# A nanobody against an ASCH domain protein

The starting design is a 115-residue nanobody whose three CDR loops rest on helices and adjoining loops of an ASCH domain-containing protein from Nostocales.

Target sequence: MKAISLWQPWASLIPLGMKQVETRHWSTRYKGDLLICSARRDNSSQETYFYEVVKPINPKLTYNDFPFGMAVAVVNLKNCLLMTNELISKQTSLEISLGLWEVGRYAWMFDNIRPIKPFEVIGRQGLFEVNFNG

Starting nanobody: EVQLVESGGGLVQAGESLRLSCAASGSVKNLKFMGWYRQPPGKQREGVAAILRVGTTWYAESVKGRFAISKANAKNTVYLQMNSLRPEDTAVYYCKVRGFFDEYWGQGTQVTVSS

Co-folded model of the target and the binder:
């Protein structure tokens, strides 16, 4: 299965249903099942972002409960769209808060989000392959 | 690159009110969070109140019901209305804003509440 790696807390926001679009400076022509993985990277900026932006919106969450270096969800990658002012204006305030929305970047649109039991994955940059059949 | 201009601190008696303001300028369109932290004398800096891009507000338990945060979107300015001030509210108040990867701190404004 194709996979991508996200930093926490953004990786776990996808199976939690808070985040449905990944924002990147690069695109893909791939469509279909995509494994969402959390990177091992954990720095104070990630934790601060969680407590300032995520925690007030969803107070039951705790940063230290998020898995690192693990697969956390399967999504359907529906489309990868160039960000324009029009596309950005259509997004919810929540989606805008949870990504880097700038003209010229790419919106990776997900649907059919399926949380999974986390399992360890060695993440890589870009799209990579993981032996997983869902 | 965000610049912050803070104002509104001072010396007041217990029970009185102050209003702090923080105006953000520069690369402000991706700001996710605007609010205040404070550092009481001899203590660590603590969160006070914030308003998120989504409109959610939060308050430290110690100020809930006494402080109110608001935002003037056209000016990228947040206000902290501080009512029923107590001596324990004495601190340096720092405006803070954050984008996706970056954060910015104000220089701090002294608030002193005498009994």
């Amino acid at each position: 299965m194709k996979a991508i790696s996200l930093w926490q807390p953004w990786a776990s926001l996808i199976p939690l249903g808070m985040k449905q679009v990944e924002t990147r400076h690069w695109s893909t022509r791939y469509k279909g099942d995509l494994l969402i993985c959390s990177a091992r990277r954990d720095n104070s900026s990630q934790e601060t972002y969680f407590y300032e932006v995520v925690k007030p919106i969803n107070p039951k969450l705790t940063y230290n409960d998020f898995p690192f270096g693990m697969a956390v969800a399967v999504v359907n990658l529906k489309n990868c769209l160039l960000m324009t002012n029009e596309l950005i204006s259509k997004q919810t305030s929540l989606e805008i808060s949870l990504g880097l929305w700038e003209v010229g970047r790419y919106a990776w649109m997900f649907d059919n989000i399926r949380p999974i039991k986390p399992f360890e994955v060695i993440g890589r940059q870009g799209l990579f392959e993981v032996n997983f059949n869902g | 690159e965000v610049q912050l201009v803070e104002s509104g601190g001072g010396l007041v008696q217990a029970g009185e009110s102050l209003r702090l303001s923080c105006a953000a300028s520069g690369s402000v369109k991706n700001l996710k969070f605007m609010g205040w932290y404070r550092q009481p004398p001899g203590k660590q800096r603590e969160g006070v109140a914030a308003i998120l891009r989504v409109g959610t507000t939060w308050y430290a338990e110690s100020v809930k019901g006494r402080f109110a945060i608001s935002k003037a979107n056209a000016k990228n300015t947040v206000y902290l209305q501080m009512n029923s001030l107590r001596p324990e509210d004495t601190a340096v108040y720092y405006c803070k804003v954050r984008g996706f990867f970056d954060e910015y701190w104000g220089q701090g404004t002294q608030v002193t509440v005498s009994s």

All structures and binding outcomes here come from computation, not measurement. Numbering runs sequentially along each chain, without an antibody scheme.

CDR1 lies against target Ser97 and Leu100, CDR2 covers a hydrophobic patch around target Ile57, and CDR3 reaches target Trp10 and Tyr49. Target Glu52 takes a hydrogen bond from binder framework Tyr37 and salt bridges from binder Lys96 and Arg98. Each round mutates the template, the best nanobody so far.

## Round 1: F33V, R53Q, V54I

CDR1 Phe33 packs against target Glu52. In CDR2, Arg53 meets target Ile96, and Val54 meets target Ile57, Ser93 and Leu94. The variant ranks lower. Val33 adds target Val53, but Gln53 only grazes target Ile96 and Ile54 loses target Leu94, so looser CDR2 packing may be responsible.

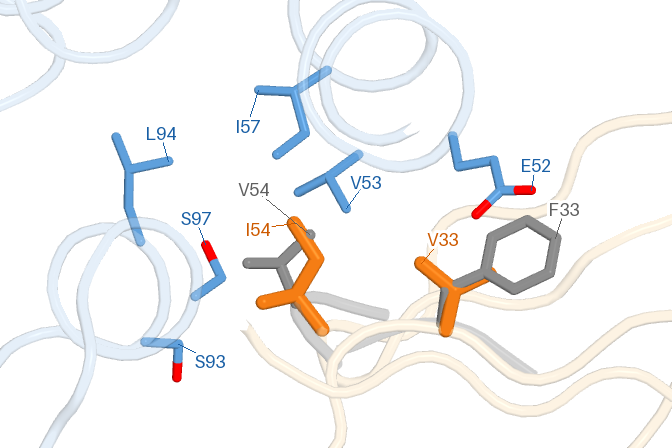
V54I and F33V near target Glu52, Val53, Ile57 and Ser93, with old side chains gray, new ones orange and target residues blue. Here and below, any dashes link polar atoms that lie close in one sampled model; the text follows the consensus of the predictions, so the two can differ.

## Round 2: F100T, F101V

In CDR3, Phe100 touches target Trp10, Tyr49, Gly99 and Leu100, while Phe101 touches target Leu100. The pair is predicted to be deleterious. Thr100 keeps only target Trp10, and Val101 skims target Ser45. Removing both rings together probably leaves too much nonpolar surface uncovered.

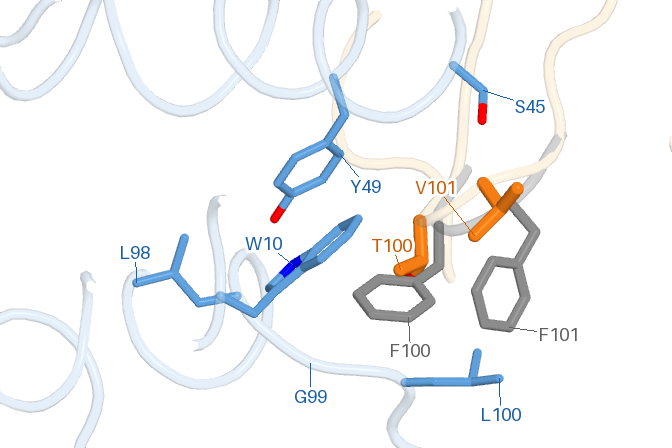
F100T and F101V beside target Trp10, Ser45, Tyr49 and Leu100.

## Round 3: V54Y, R98W

Binder Val54 sits against target Ile57, Ser93 and Leu94. CDR3 Arg98 lies along target Tyr49 and Val53 and pairs with target Glu52. Predicted affinity is far lower. No reliable pose emerges, so crowding by the larger rings is only a conjecture.

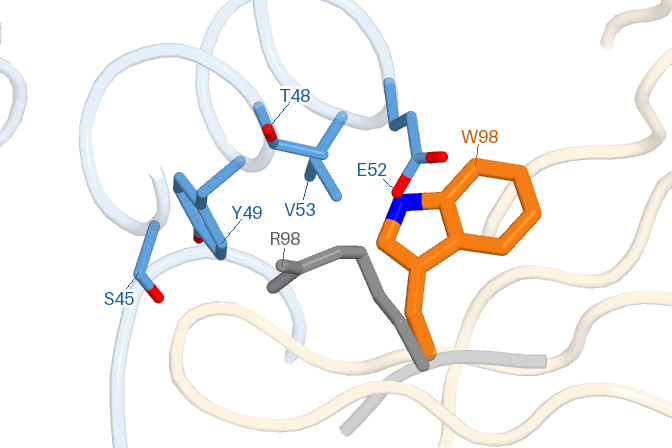
R98W overlaid on the template's pose, near target Tyr49, Glu52 and Val53.

## Round 4: K29I, T56I

CDR1 Lys29 has no lasting contact, and CDR2 Thr56 rests on target Pro56. The variant is superior by the score and becomes the template. Ile29 reaches target Ile88, Ile56 spans target Pro56 and Ile57, and binder Asn30 gains target Trp101. Either isoleucine could help by burying more hydrophobic surface.

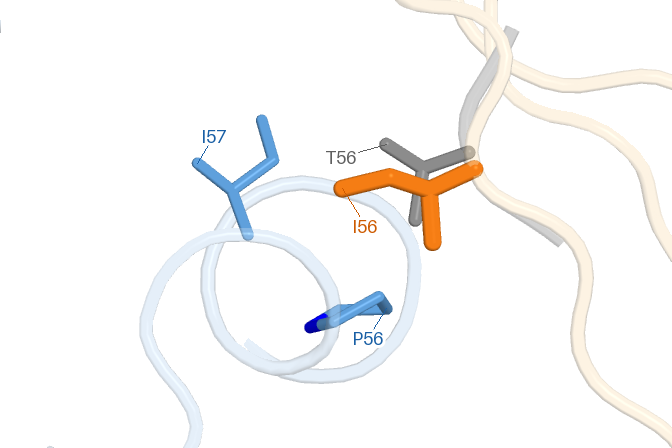
T56I beside target Pro56 and Ile57.

## Round 5: N30G, K32A, G99R

Binder Asn30 touches target Leu100 and Trp101, hydrogen-bonding to the latter's backbone. Binder Lys32 contacts target Val53 and Ser97 and bonds to the target backbone at Ile96 and Gly99. The binder's own Gly99 grazes target Tyr49. Predicted affinity is higher, and all three mutations carry forward.

Gly30 only brushes target Ile96, while Ala32 keeps target Ser97. Arg99 now lies on target Leu100, bonds to the target Trp101 backbone and forms a salt bridge with target Glu102. CDR3 appears to take over CDR1's hold on this loop and add a charge pair, although no mutation is tested alone.

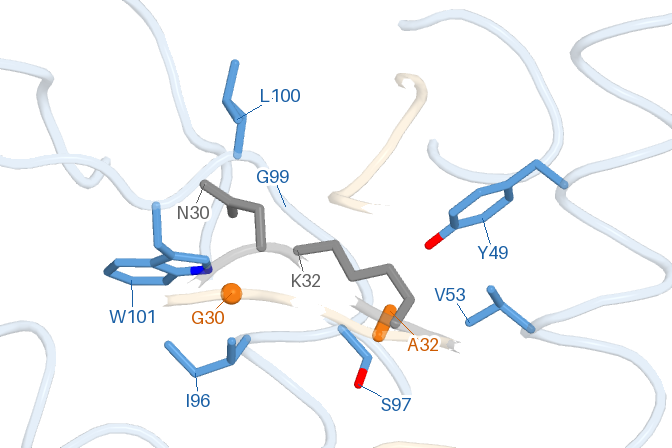
K32A and N30G near target Val53, Ile96, Ser97, Leu100 and Trp101.

## Round 6: F33Y, I56P, K96S

Binder Phe33 and Lys96 both meet target Glu52, the lysine through a salt bridge, and binder Ile56 covers target Pro56 and Ile57. This combination ranks far lower, and its placement is uncertain. A lost charge pair or a proline-distorted CDR2 is plausible, but no contacts are available to decide.

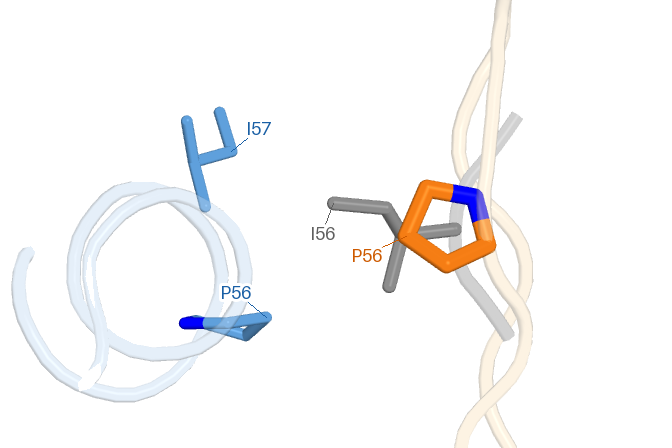
I56P overlaid on the template's pose, beside target Pro56 and Ile57.

## Round 7: F33Y, F101P

Binder Phe33 touches target Glu52, and in this template Phe101 sits among target Trp7, Trp10, Ser45 and Gln46. The result is inferior by the score. Tyr33 preserves its contact, whereas Pro101 merely skims target Ser45. Lost aromatic packing against the tryptophans is the likelier cause.

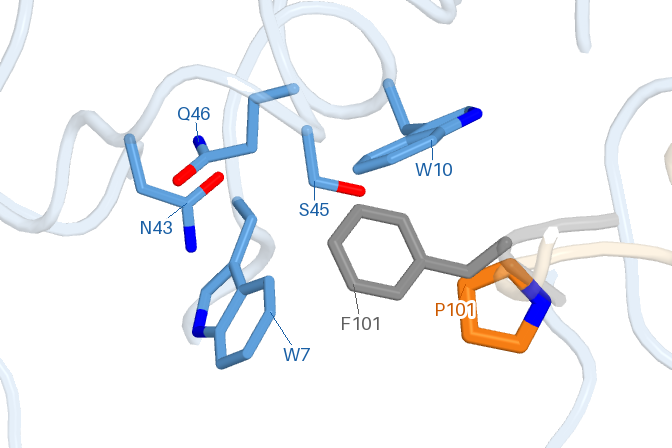
F101P near target Trp7, Trp10, Ser45 and Gln46.

## Round 8: L31I, F100G

CDR1 Leu31 makes no steady contact, while binder Phe100 lies against target Trp10, Leu98, Gly99 and Leu100. The mutations are predicted to be beneficial, and both enter the template.

Ile31 also lacks a steady partner, and Gly100 makes only glancing contacts. Elsewhere, binder Phe101 gains target Pro9, binder Arg98 gains target Thr48, and binder Ile29 regains target Ile88, lost in round 5. Contacts at the mutated sites do not explain the gain; glycine may let CDR3 settle more favorably.

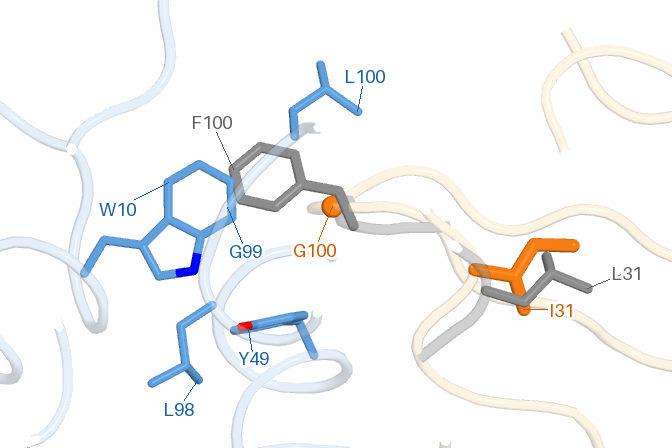
F100G and L31I, with target Trp10, Tyr49, Leu98 and Leu100.

## Round 9: V54P, I56A

Binder Val54 and Ile56 together cover target Pro56, Ile57, Ser93 and Leu94. Predicted affinity is much lower. Neither replacement holds a contact, and binder Tyr37 loses its hydrogen bond to target Glu52. CDR2 seems to disengage without its branched hydrophobic side chains.

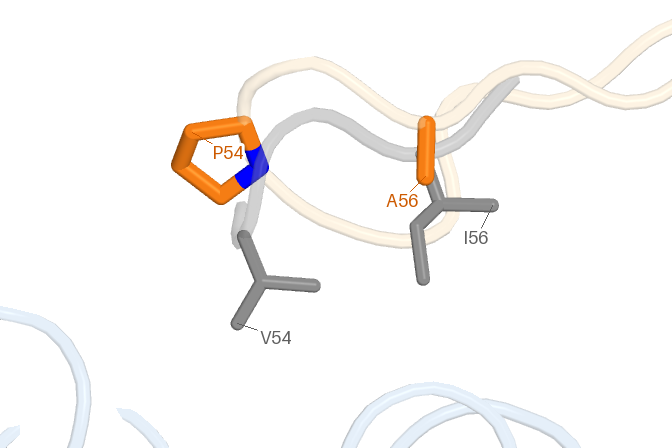
V54P and I56A, with the old binder overlaid on the new pose and no target residue close enough to draw.

## Round 10: F33Y, L52W

Binder Phe33 adjoins target Glu52, and CDR2 Leu52 rests on target Val53 and Pro56. The variant ranks lower. Tyr33 keeps its partner. Trp52 retains target Pro56 and bonds to the target Glu52 backbone, but gives up target Val53, and binder Tyr37 loses its hydrogen bond. The bulky indole may shift the fit around the glutamate.

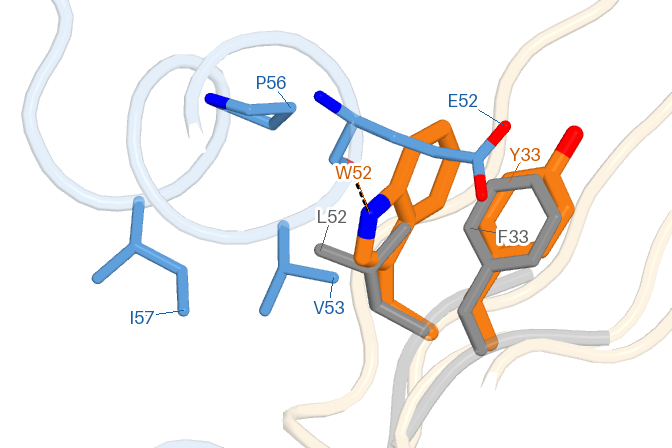
L52W and F33Y beside target Glu52, Val53 and Pro56.

## Round 11: I56L, F101S, E103S

Binder Ile56 touches target Pro56 and Ile57, and binder Phe101 nestles among target Trp7, Pro9, Trp10, Gln46 and Tyr49. CDR3 Glu103 lies near the like-charged target Glu52. The set is predicted to be deleterious. Leu56 keeps the same partners, Ser103 has none, and Ser101 retains only target Trp10. Losing the ring probably outweighs any relief from repulsion.

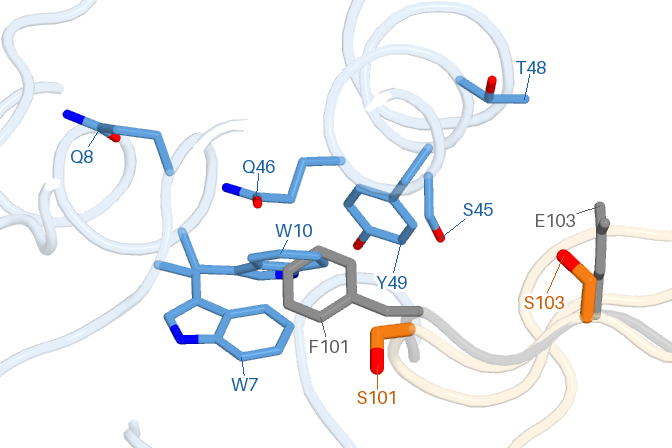
F101S and E103S near target Trp7, Trp10, Gln46 and Tyr49.

## Round 12: R98N, R99S

Binder Arg98 lies on target Thr48 and Tyr49 and pairs with target Glu52; binder Arg99 lies on target Leu100 and pairs with target Glu102. By the score, the variant is far inferior. Asn98 just reaches target Glu52, and Ser99 brushes target Leu100. Short, neutral side chains forfeit both salt bridges and the accompanying packing, a likely cause, though the positions need not matter equally.

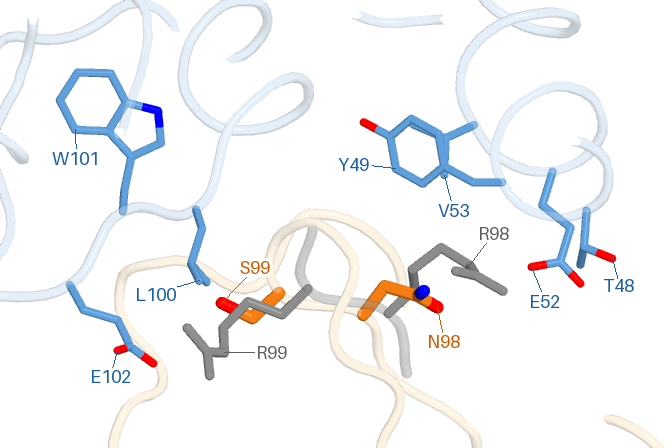
R98N and R99S near target Tyr49, Glu52, Leu100 and Glu102.

## Round 13: A32P, G100Y, F101P

Binder Ala32 touches target Val53 and Ser97, binder Gly100 skims the surface around target Trp10, and binder Phe101 fills the site beside target Trp7. The trio ranks much lower. Pro32 keeps its partners and Tyr100 covers target Trp10, Gly99 and Leu100, but Pro101 scarcely meets target Trp7 and Ser45. A ring at position 100 apparently cannot replace the one at 101, and the prolines may also strain their loops.

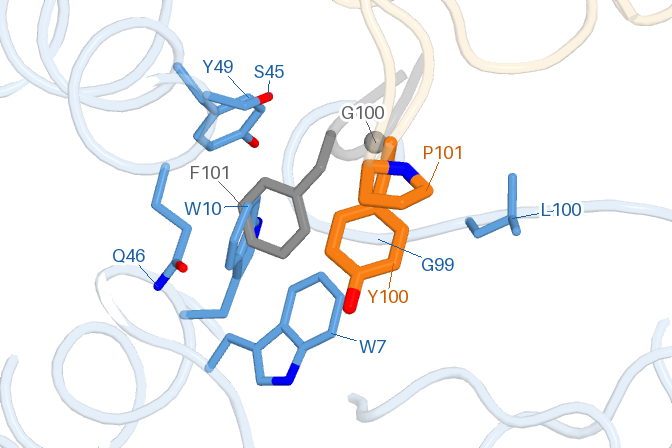
F101P and G100Y near target Trp7, Trp10, Tyr49 and Leu100.

## Round 14: R98I, G100A

Binder Arg98 contacts target Thr48, Tyr49 and Glu52, while binder Gly100 lightly meets target Trp10, Tyr49, Gly99 and Leu100. The pair is predicted to be roughly neutral, and the template stays. Ile98 packs against target Glu52 and Val53, and Ala100 against target Trp10 and Leu100. Binder Glu103 no longer sits close to target Glu52. New packing and reduced repulsion may offset the missing salt bridge.

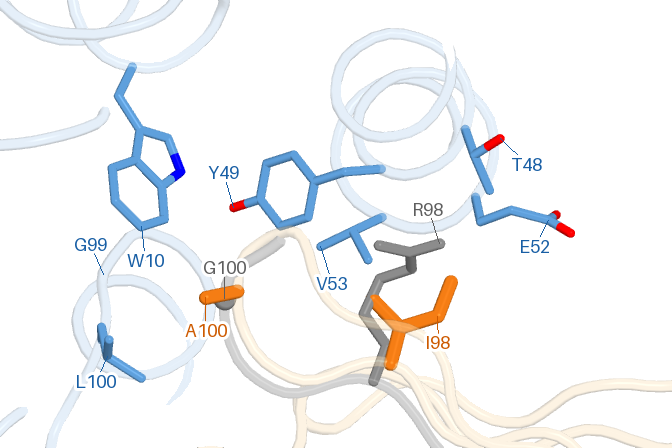
R98I and G100A near target Trp10, Glu52, Val53 and Leu100.

## Round 15: V54Y, R99W

Binder Val54 meets target Ile57, Ser93 and Leu94, and binder Arg99 engages target Leu100 and Glu102. These mutations are predicted to be strongly deleterious. Tyr54 loses target Leu94, Trp99 keeps its neighbors without the salt bridge, and binder Phe101 loses target Trp7. Excess bulk, lost charge or both could be responsible.

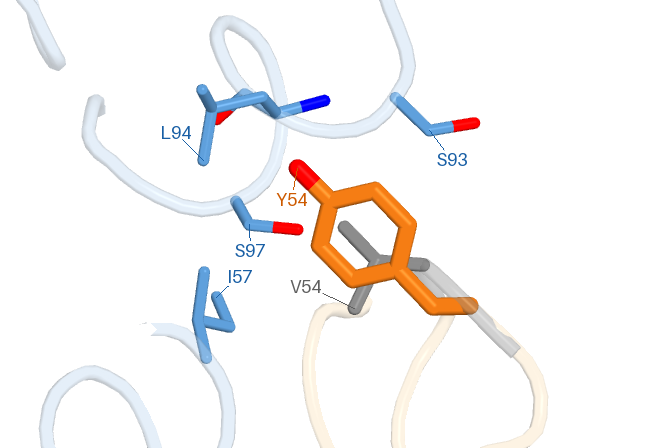
V54Y beside target Ile57, Ser93, Leu94 and Ser97.

## What the target wants from a binder

The best design is the round 8 template, which carries K29I, N30G, L31I, K32A, T56I, G99R and F100G. It ranks far higher than the start, and its interface is predicted with confidence.

Final nanobody: EVQLVESGGGLVQAGESLRLSCAASGSVIGIAFMGWYRQPPGKQREGVAAILRVGITWYAESVKGRFAISKANAKNTVYLQMNSLRPEDTAVYYCKVRRGFDEYWGQGTQVTVSS

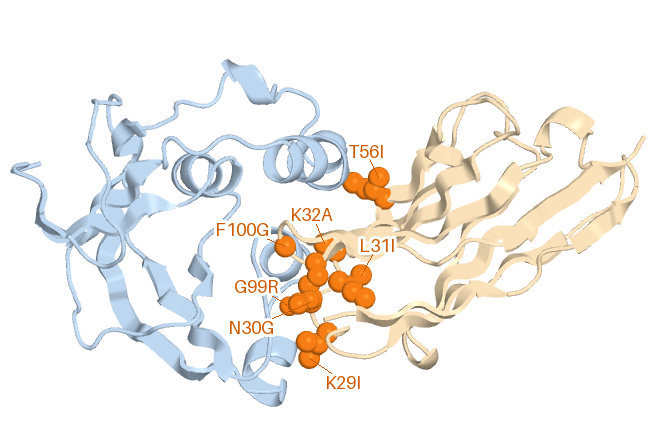
The final complex, with the target pale blue, the binder pale orange and side chains that differ from the start as orange spheres.

Because mutations come in groups, preferences at single positions are inferences. In CDR3, the predictions favor an aromatic Phe101 against target Trp7, Pro9, Trp10 and Tyr49, a small residue at 100, and Arg99 paired with target Glu102. Around target Glu52, they favor keeping binder Phe33, Tyr37 and Lys96. Position 98 accepts arginine or, alongside Ala100, isoleucine.

In CDR2, the predictions favor medium-sized aliphatic side chains at 52, 54 and 56, covering target Val53, Pro56, Ile57 and Leu94. In CDR1, they favor Ile29 against target Ile88, with small residues at 30 and 32 accompanying Arg99. They disfavor variants with large rings at 52, 54, 98 or 99, proline at 54, 56 or 101, any loss of the Phe101 ring, or removal of both CDR3 arginines together.